# Mutations at the interface between a nanobody and an IclR-type domain

The nanobody covered a surface of short helices and connecting loops on an HTH iclR-type domain-containing protein from Alphaproteobacteria. This surface included a stretch rich in proline and histidine, with an isoleucine and a tyrosine nearby. All structures and binding effects described here were computed rather than measured, and may be mistaken.

Target sequence: MRDILRSVLLSTARSGRTLTYAELAKQLALQPPHTIHRAGLLLEDLMRDQEAKAEPQLASFVVSRARAGLPTPGFFMLMRELGLYDGPDMGTEARELVEDERARCAQWI

Starting nanobody: EVQLVESGGGVVQPGGSLRLSCAASGFTISDYHMYWYRQAAGIERELIASILSDGSTNYADSVKGRFTISRDNSENTMYLQMNSLRAEDTGLYYCVKEDLSEDFGHPPQDVWGQGTLVTVSS

Structure prediction before any mutation:
């Protein structure tokens, strides 16, 4: 599952687009119930793996439909836990973090 | 206030049919993934049918070909048509609205109806 998740997000990053958590769950072919929640848990697993490998965060391309193109608060909470960010989960600082991380992914790919 | 009210349960002979209804209020049923679960005595709840927001449906093998999930968006109501009923189908049937919250720090908080009892007996 981690390899499939990584592949979907690499394709997304190369296209210059984003996915919602619901769209990610669908592309992972997760079967009901709770596919969005399970997709979120898989993303958190990938985030820890990428931090351990000093890779930029592909999870920055997955966004909440309700947050104007930002990831969920859980993304920012984990980024803080991993020592990669110390700011809020909304506003200019959060948007800059996400844009910077997407740019790092584009250079890294 | 989000509420789900099931109806249509009852006593039926083997081979008979029932149609269960789930009237939803406080939300638009077509925006969510909706489920029917059943629970027989002494057994864990079993997911038996789903209708996703996009209209796609899935069934447990135990009911496939006999049960049909559907919804009427104008009535904000979900249905379960149950045909060729067997004694094994006896149980309490629940309508469930999946929590689509993107707050991954907490378990999903699905909304459940009170259930409607189906008894298949000779």

Residues were numbered sequentially along each chain, not by an antibody scheme. Every mutation was in the binder, and each mutant was compared with the parent sequence, meaning the best design up to that point.

## D110S

Binder Asp110, in CDR3, lay against target His34 and hydrogen-bonded to it. Its replacement with serine gave a large predicted loss. The mutant could not be placed reliably on the target, possibly because serine was too short to maintain the bond to this loop histidine.

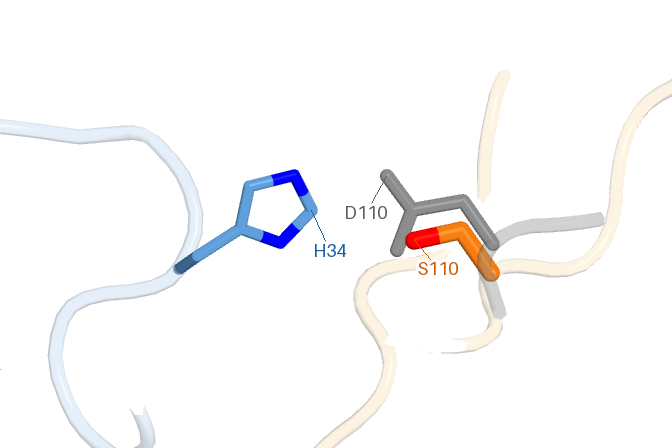
D110S beside target His34, with the old side chain in gray, the new one in orange and target residues in blue. These views use one predicted model apiece and draw its polar contacts as dashes; the discussion ignores those that don't recur across predictions.

## E102Y

Glu102 in CDR3 touched target Tyr21, Ser64 and Thr72, forming a hydrogen bond with Ser64. The tyrosine mutant was a poorer predicted binder. Its ring still met Tyr21 and Thr72, but it bonded to target Glu44 and the Gly40 backbone instead of Ser64. Binder Phe104 also shifted away from target Tyr21, Ile36 and His37. The new bonds apparently did not compensate.

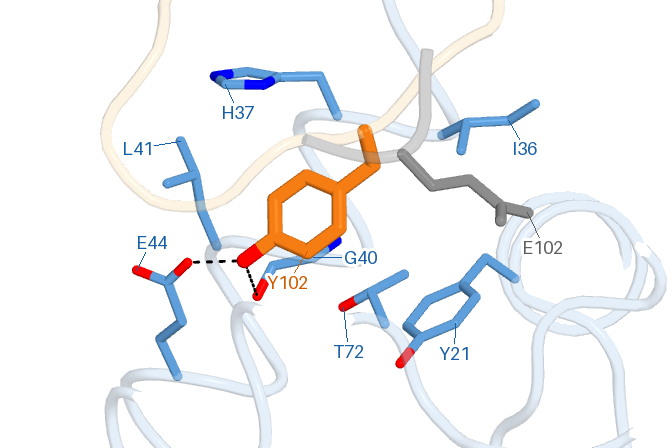
E102Y among target Tyr21, Gly40, Glu44 and Thr72.

## P108N

Pro108 in CDR3 rested against target His34 and His37. The predicted effect of asparagine here was strongly negative, and no dependable binding arrangement emerged. Proline probably offered both a compact surface for the histidines and a restraint on the shape of the loop.

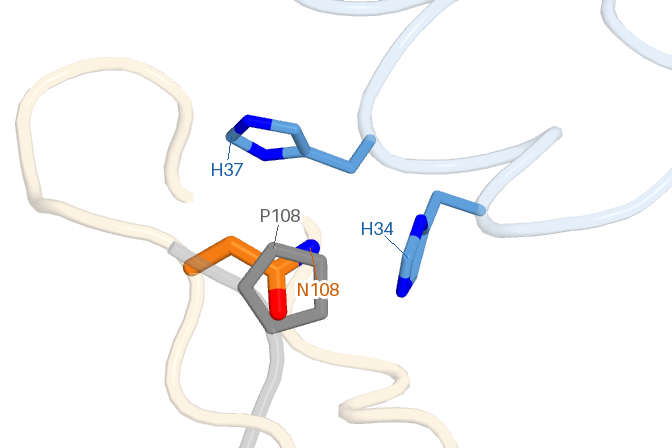
P108N with target His34 and His37.

## E98A + F104E

In CDR3, Glu98 contacted target His34 and bonded to its backbone, while Phe104 lay against target Tyr21, Ile36, His37 and Gly40. Changing them to alanine and glutamate was expected to hurt binding severely. The modelled complex was unreliable. The lost hydrogen bond, the charge replacing a nonpolar ring, or both could have been responsible.

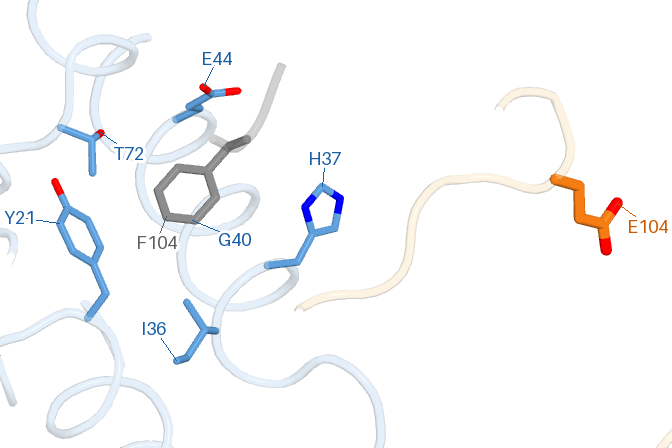
F104E laid onto the parent's pose, near target Tyr21, Ile36, His37 and Gly40.

## D54R + F104I

Asp54 in CDR2 formed a salt bridge with target Lys26. It became arginine, while binder Phe104, beside target Tyr21 and Ile36, became isoleucine. The result was a predicted loss, with no well-defined placement. Arginine may have repelled the lysine, and isoleucine may have fitted less well than a flat ring, but the effects were not separated.

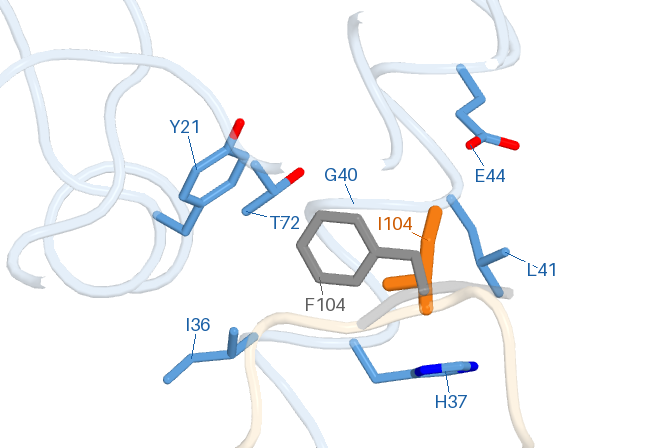
F104I with target Tyr21, Ile36, His37 and Gly40.

## E102V

Valine replaced binder Glu102, the hydrogen-bond partner of target Ser64, and the predicted effect was negative. Val102 touched target Tyr21, Ile36 and Thr72 and bonded to Thr72 through its own backbone. As with tyrosine, the Ser64 bond disappeared and binder Phe104 moved toward target Glu44 and Gly74, suggesting that nonpolar contact could not replace the glutamate's polar interaction.

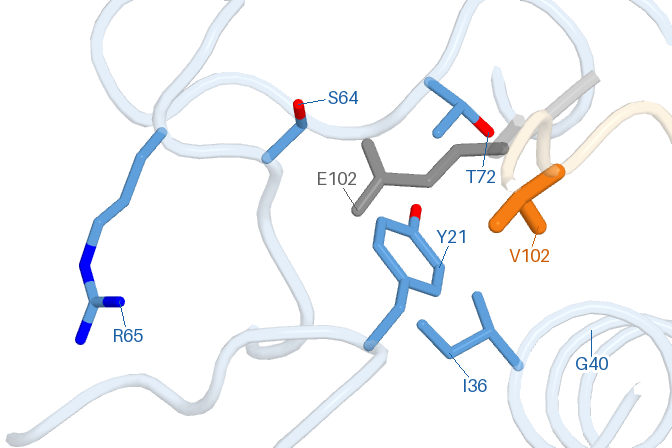
E102V near target Tyr21, Ile36, Ser64 and Thr72.

## E102L

The same glutamate, set among target Tyr21, Ser64 and Thr72, was changed to leucine. This mutant was a much poorer predicted binder and had no trustworthy pose. Leucine's side chain could not bond to Ser64 either, although why it fared worse than valine was unclear.

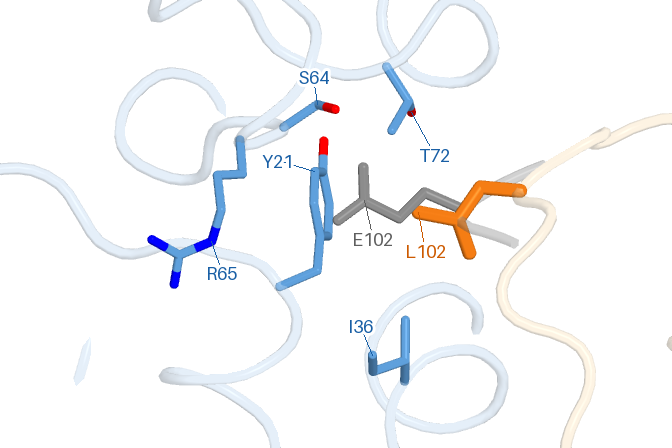
E102L laid onto the parent's pose, with target Tyr21, Ser64 and Thr72.

## H106Y

His106 in CDR3 only grazed target His37. Tyrosine left predicted binding essentially unchanged, and the parent sequence was retained. The new ring was equally peripheral. Elsewhere, gains and losses may have balanced: binder Asp103 reached target Thr72 and Pro73, for example, while the salt bridge to target Lys26 disappeared.

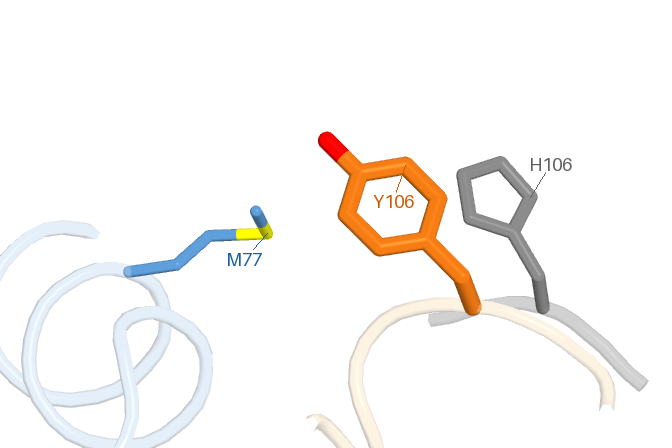
H106Y shown with target Met77.

## S53F

Ser53 in CDR2 had no consistent contact with the target. Phenylalanine produced a large predicted gain, and this mutant became the parent sequence. The ring settled against target Ala22, Ile36 and Arg65, probably covering nonpolar surface beyond the reach of serine. In addition, binder His33 met target Ile36, binder Tyr35 bonded to the target His34 backbone, and binder Asn58 touched target Pro32.

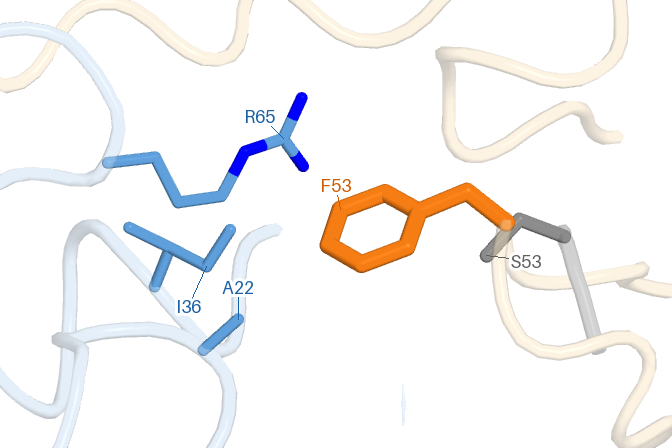
S53F with target Ala22, Ile36 and Arg65.

## E98D + H106R

Binder Glu98, bonded to the backbone of target His34, was shortened to aspartate, and binder His106, at the fringe of target His37, became arginine. The pair was expected to help, and both mutations were carried forward.

Asp98 still touched His34 but lacked the backbone bond, and Arg106 remained marginal. Binder Asn58 gained a hydrogen bond to target Gln31, and binder Leu100 made contact with target Ile36. The benefit may therefore have been indirect, and could not be assigned to either mutation.

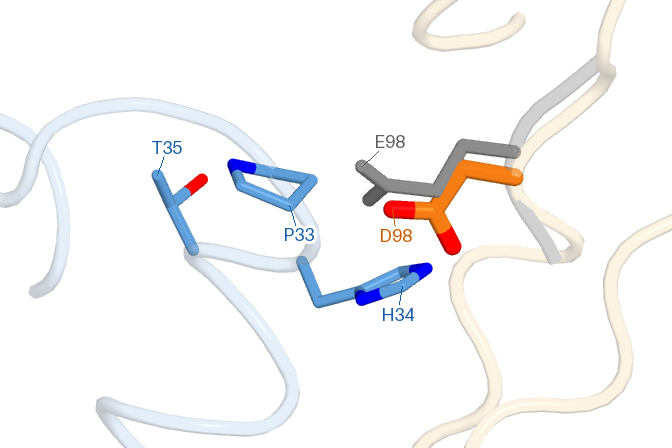
E98D beside target Pro33, His34 and Thr35.

## G105F

Gly105 in CDR3 made no lasting contact with the target. With phenylalanine there, the mutant was a better predicted binder and became the parent sequence. The ring lay on Gly74 and Met77 of a target helix, where glycine's lack of a side chain probably let it approach closely. Binder Asp103 also gained hydrogen bonds to target Thr72 and the Gly74 backbone, although binder Phe104 left target Gly40.

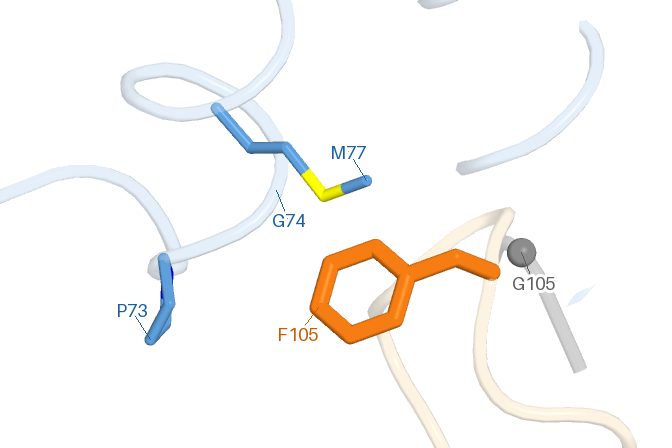
G105F with target Pro73, Gly74 and Met77.

## F53N + F105G

Binder Phe53, on target Ala22 and Ile36, became asparagine, while binder Phe105, on target Gly74 and Met77, reverted to glycine. A predicted loss followed. Neither replacement held a steady contact, and binder Asp103 parted from target Thr72. This was consistent with the earlier gains from each ring, without showing how the cost was divided.

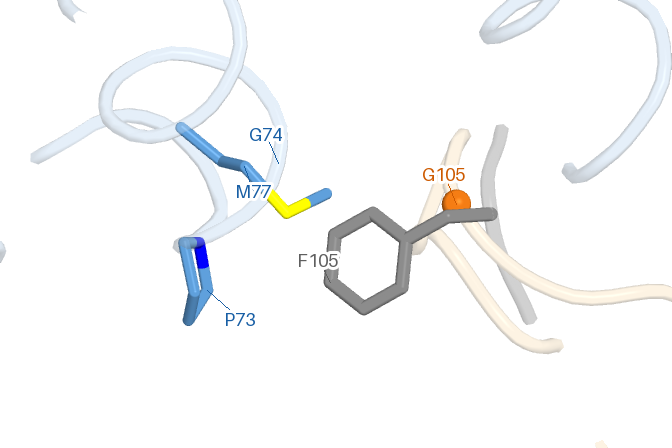
F105G with target Pro73, Gly74 and Met77.

## H33W + S50I

His33 in CDR1 touched target Ile36, and Ser50 in CDR2 touched target Pro32. Enlarging them to tryptophan and isoleucine had a strongly negative predicted effect. Trp33 met target Thr35 instead, while Ile50 stayed on Pro32. Binder Phe53 lost target Ala22 and Ile36, and the salt bridge to target Lys26 broke, so the added bulk may have displaced CDR2.

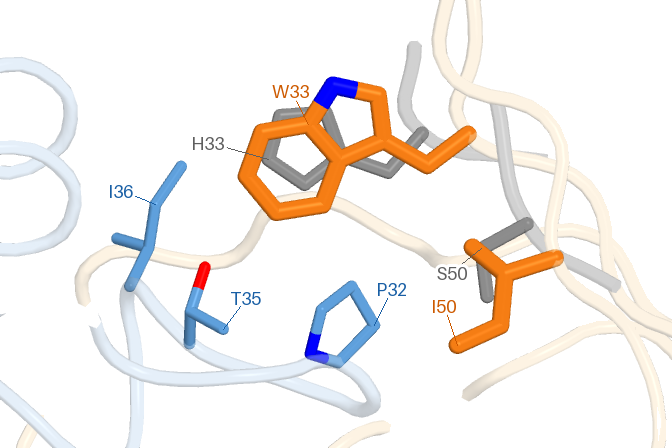
H33W + S50I near target Pro32, Thr35 and Ile36.

## D110G

Glycine removed the side chain of binder Asp110, which still hydrogen-bonded to target His34. The predicted loss was large. Gly110 no longer engaged the target, and although binder Asp98 formed new bonds to His34, binder Asp103 lost its bonds to target Thr72 and Gly74. Position 110 thus seemed to steady other parts of CDR3 as well.

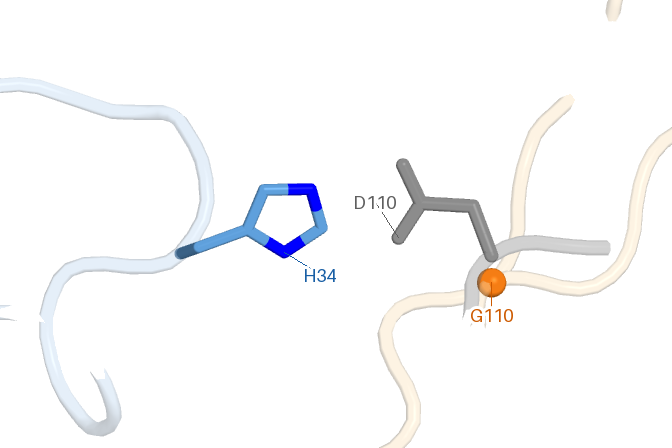
D110G beside target His34.

## F105H

Binder Phe105 covered target Gly74 and Met77. Exchanging it for histidine was expected to hurt. The smaller, more polar ring kept only Met77, and binder Asp103 separated from target Thr72. This helical patch appeared to prefer a larger hydrophobic face.

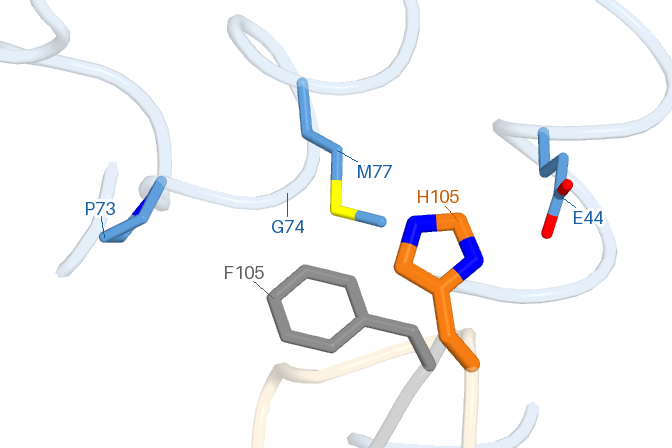
F105H with target Glu44, Pro73, Gly74 and Met77.

## D110N

Binder Asp110, the partner of target His34, was replaced by its amide counterpart, asparagine. The predicted effect was neutral, and the parent sequence kept aspartate. Asn110 preserved both the contact and the hydrogen bond. Together with the serine and glycine mutants, this suggested that reach and hydrogen bonding mattered more here than negative charge.

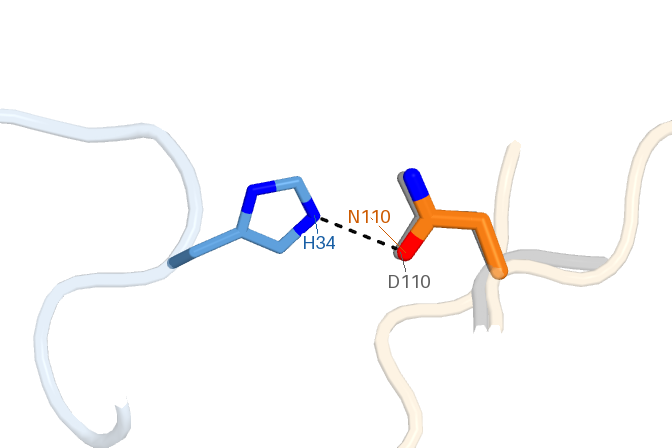
D110N beside target His34.

## F53D

Aspartate took the place of binder Phe53, which rested on target Ala22 and Ile36. The mutant was a poorer predicted binder. Asp53 found no stable partner, and CDR3 lost hydrogen bonds to target Thr72 and His37. A short, charged side chain was probably ill suited to the nonpolar patch.

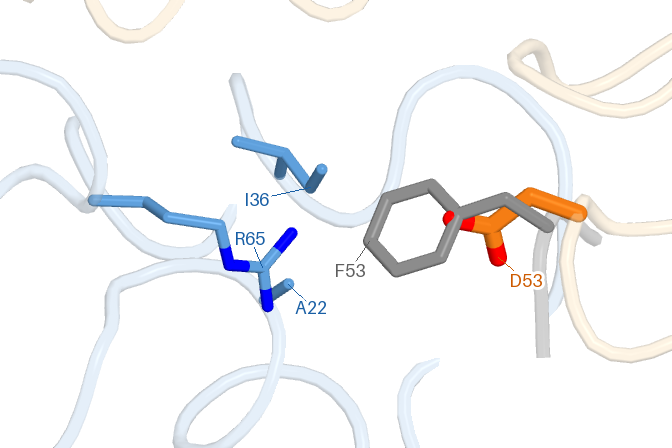
F53D with target Ala22, Ile36 and Arg65.

## F53G + S101K

Binder Phe53, on target Ala22 and Ile36, became glycine, and Ser101 in CDR3, whose backbone bonded to that of target His37, became lysine. Together they gave a large predicted loss. Gly53 made no persistent contact, Lys101 only brushed Ile36 and His37, and binder Asp103 lost its bonds to target Thr72 and Gly74. Losing the ring and the backbone bond may both have contributed, but neither mutation was tested alone.

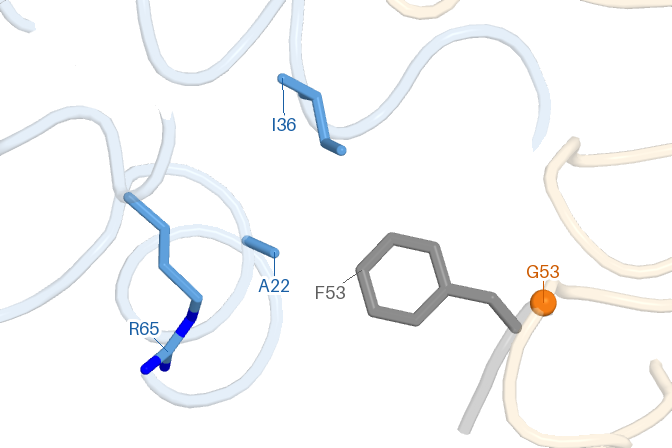
F53G with target Ala22, Ile36 and Arg65.

## S53F + E98D + G105F + H106R

The best design overall carried these four mutations. It was a far better predicted binder than the starting nanobody, and its interface was modelled with confidence.

Final nanobody: EVQLVESGGGVVQPGGSLRLSCAASGFTISDYHMYWYRQAAGIERELIASILFDGSTNYADSVKGRFTISRDNSENTMYLQMNSLRAEDTGLYYCVKDDLSEDFFRPPQDVWGQGTLVTVSS

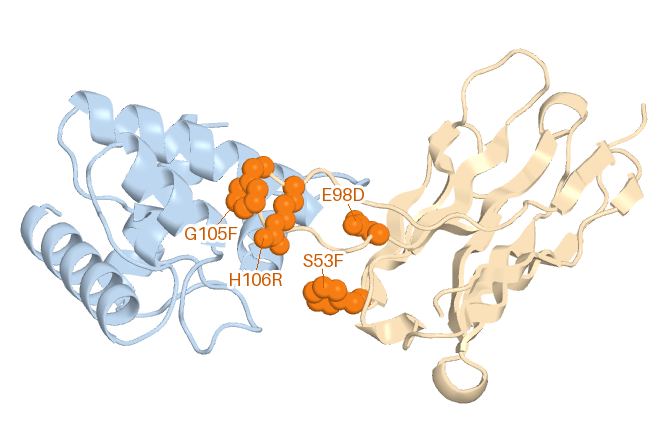
The whole final complex, with the target in pale blue, the binder in pale orange and the side chains that differ from the start as orange spheres.

The predictions favored a binder with hydrophobic rings on two separate patches: Phe53 on target Ala22 and Ile36, and Phe105 on target Gly74 and Met77. Both replaced small residues that had made no steady contact. Binder Asp98 and Arg106 were favored as a pair, with their individual roles unresolved.

The rest of CDR3 called for more specific chemistry. The models favored aspartate or asparagine at binder position 110 to bond with target His34, proline at 108 against target His34 and His37, and glutamate at 102 to reach target Ser64. In the final model, these were supported by CDR3 backbone bonds to His37, by binder Asp103 bonding to target Thr72 and Gly74, by binder Phe104 on target Leu41, Glu44, Gly74 and Leu78, and by the salt bridge from binder Asp54 to target Lys26.

The predictions argued against small or polar residues at binder positions 53 and 105, tyrosine or aliphatic residues at 102, asparagine at 108 and shorter side chains at 110. On the less certain evidence of paired mutations, they also favored keeping Asp54, Ser101 and Phe104, and avoiding added bulk at binder positions 33 and 50.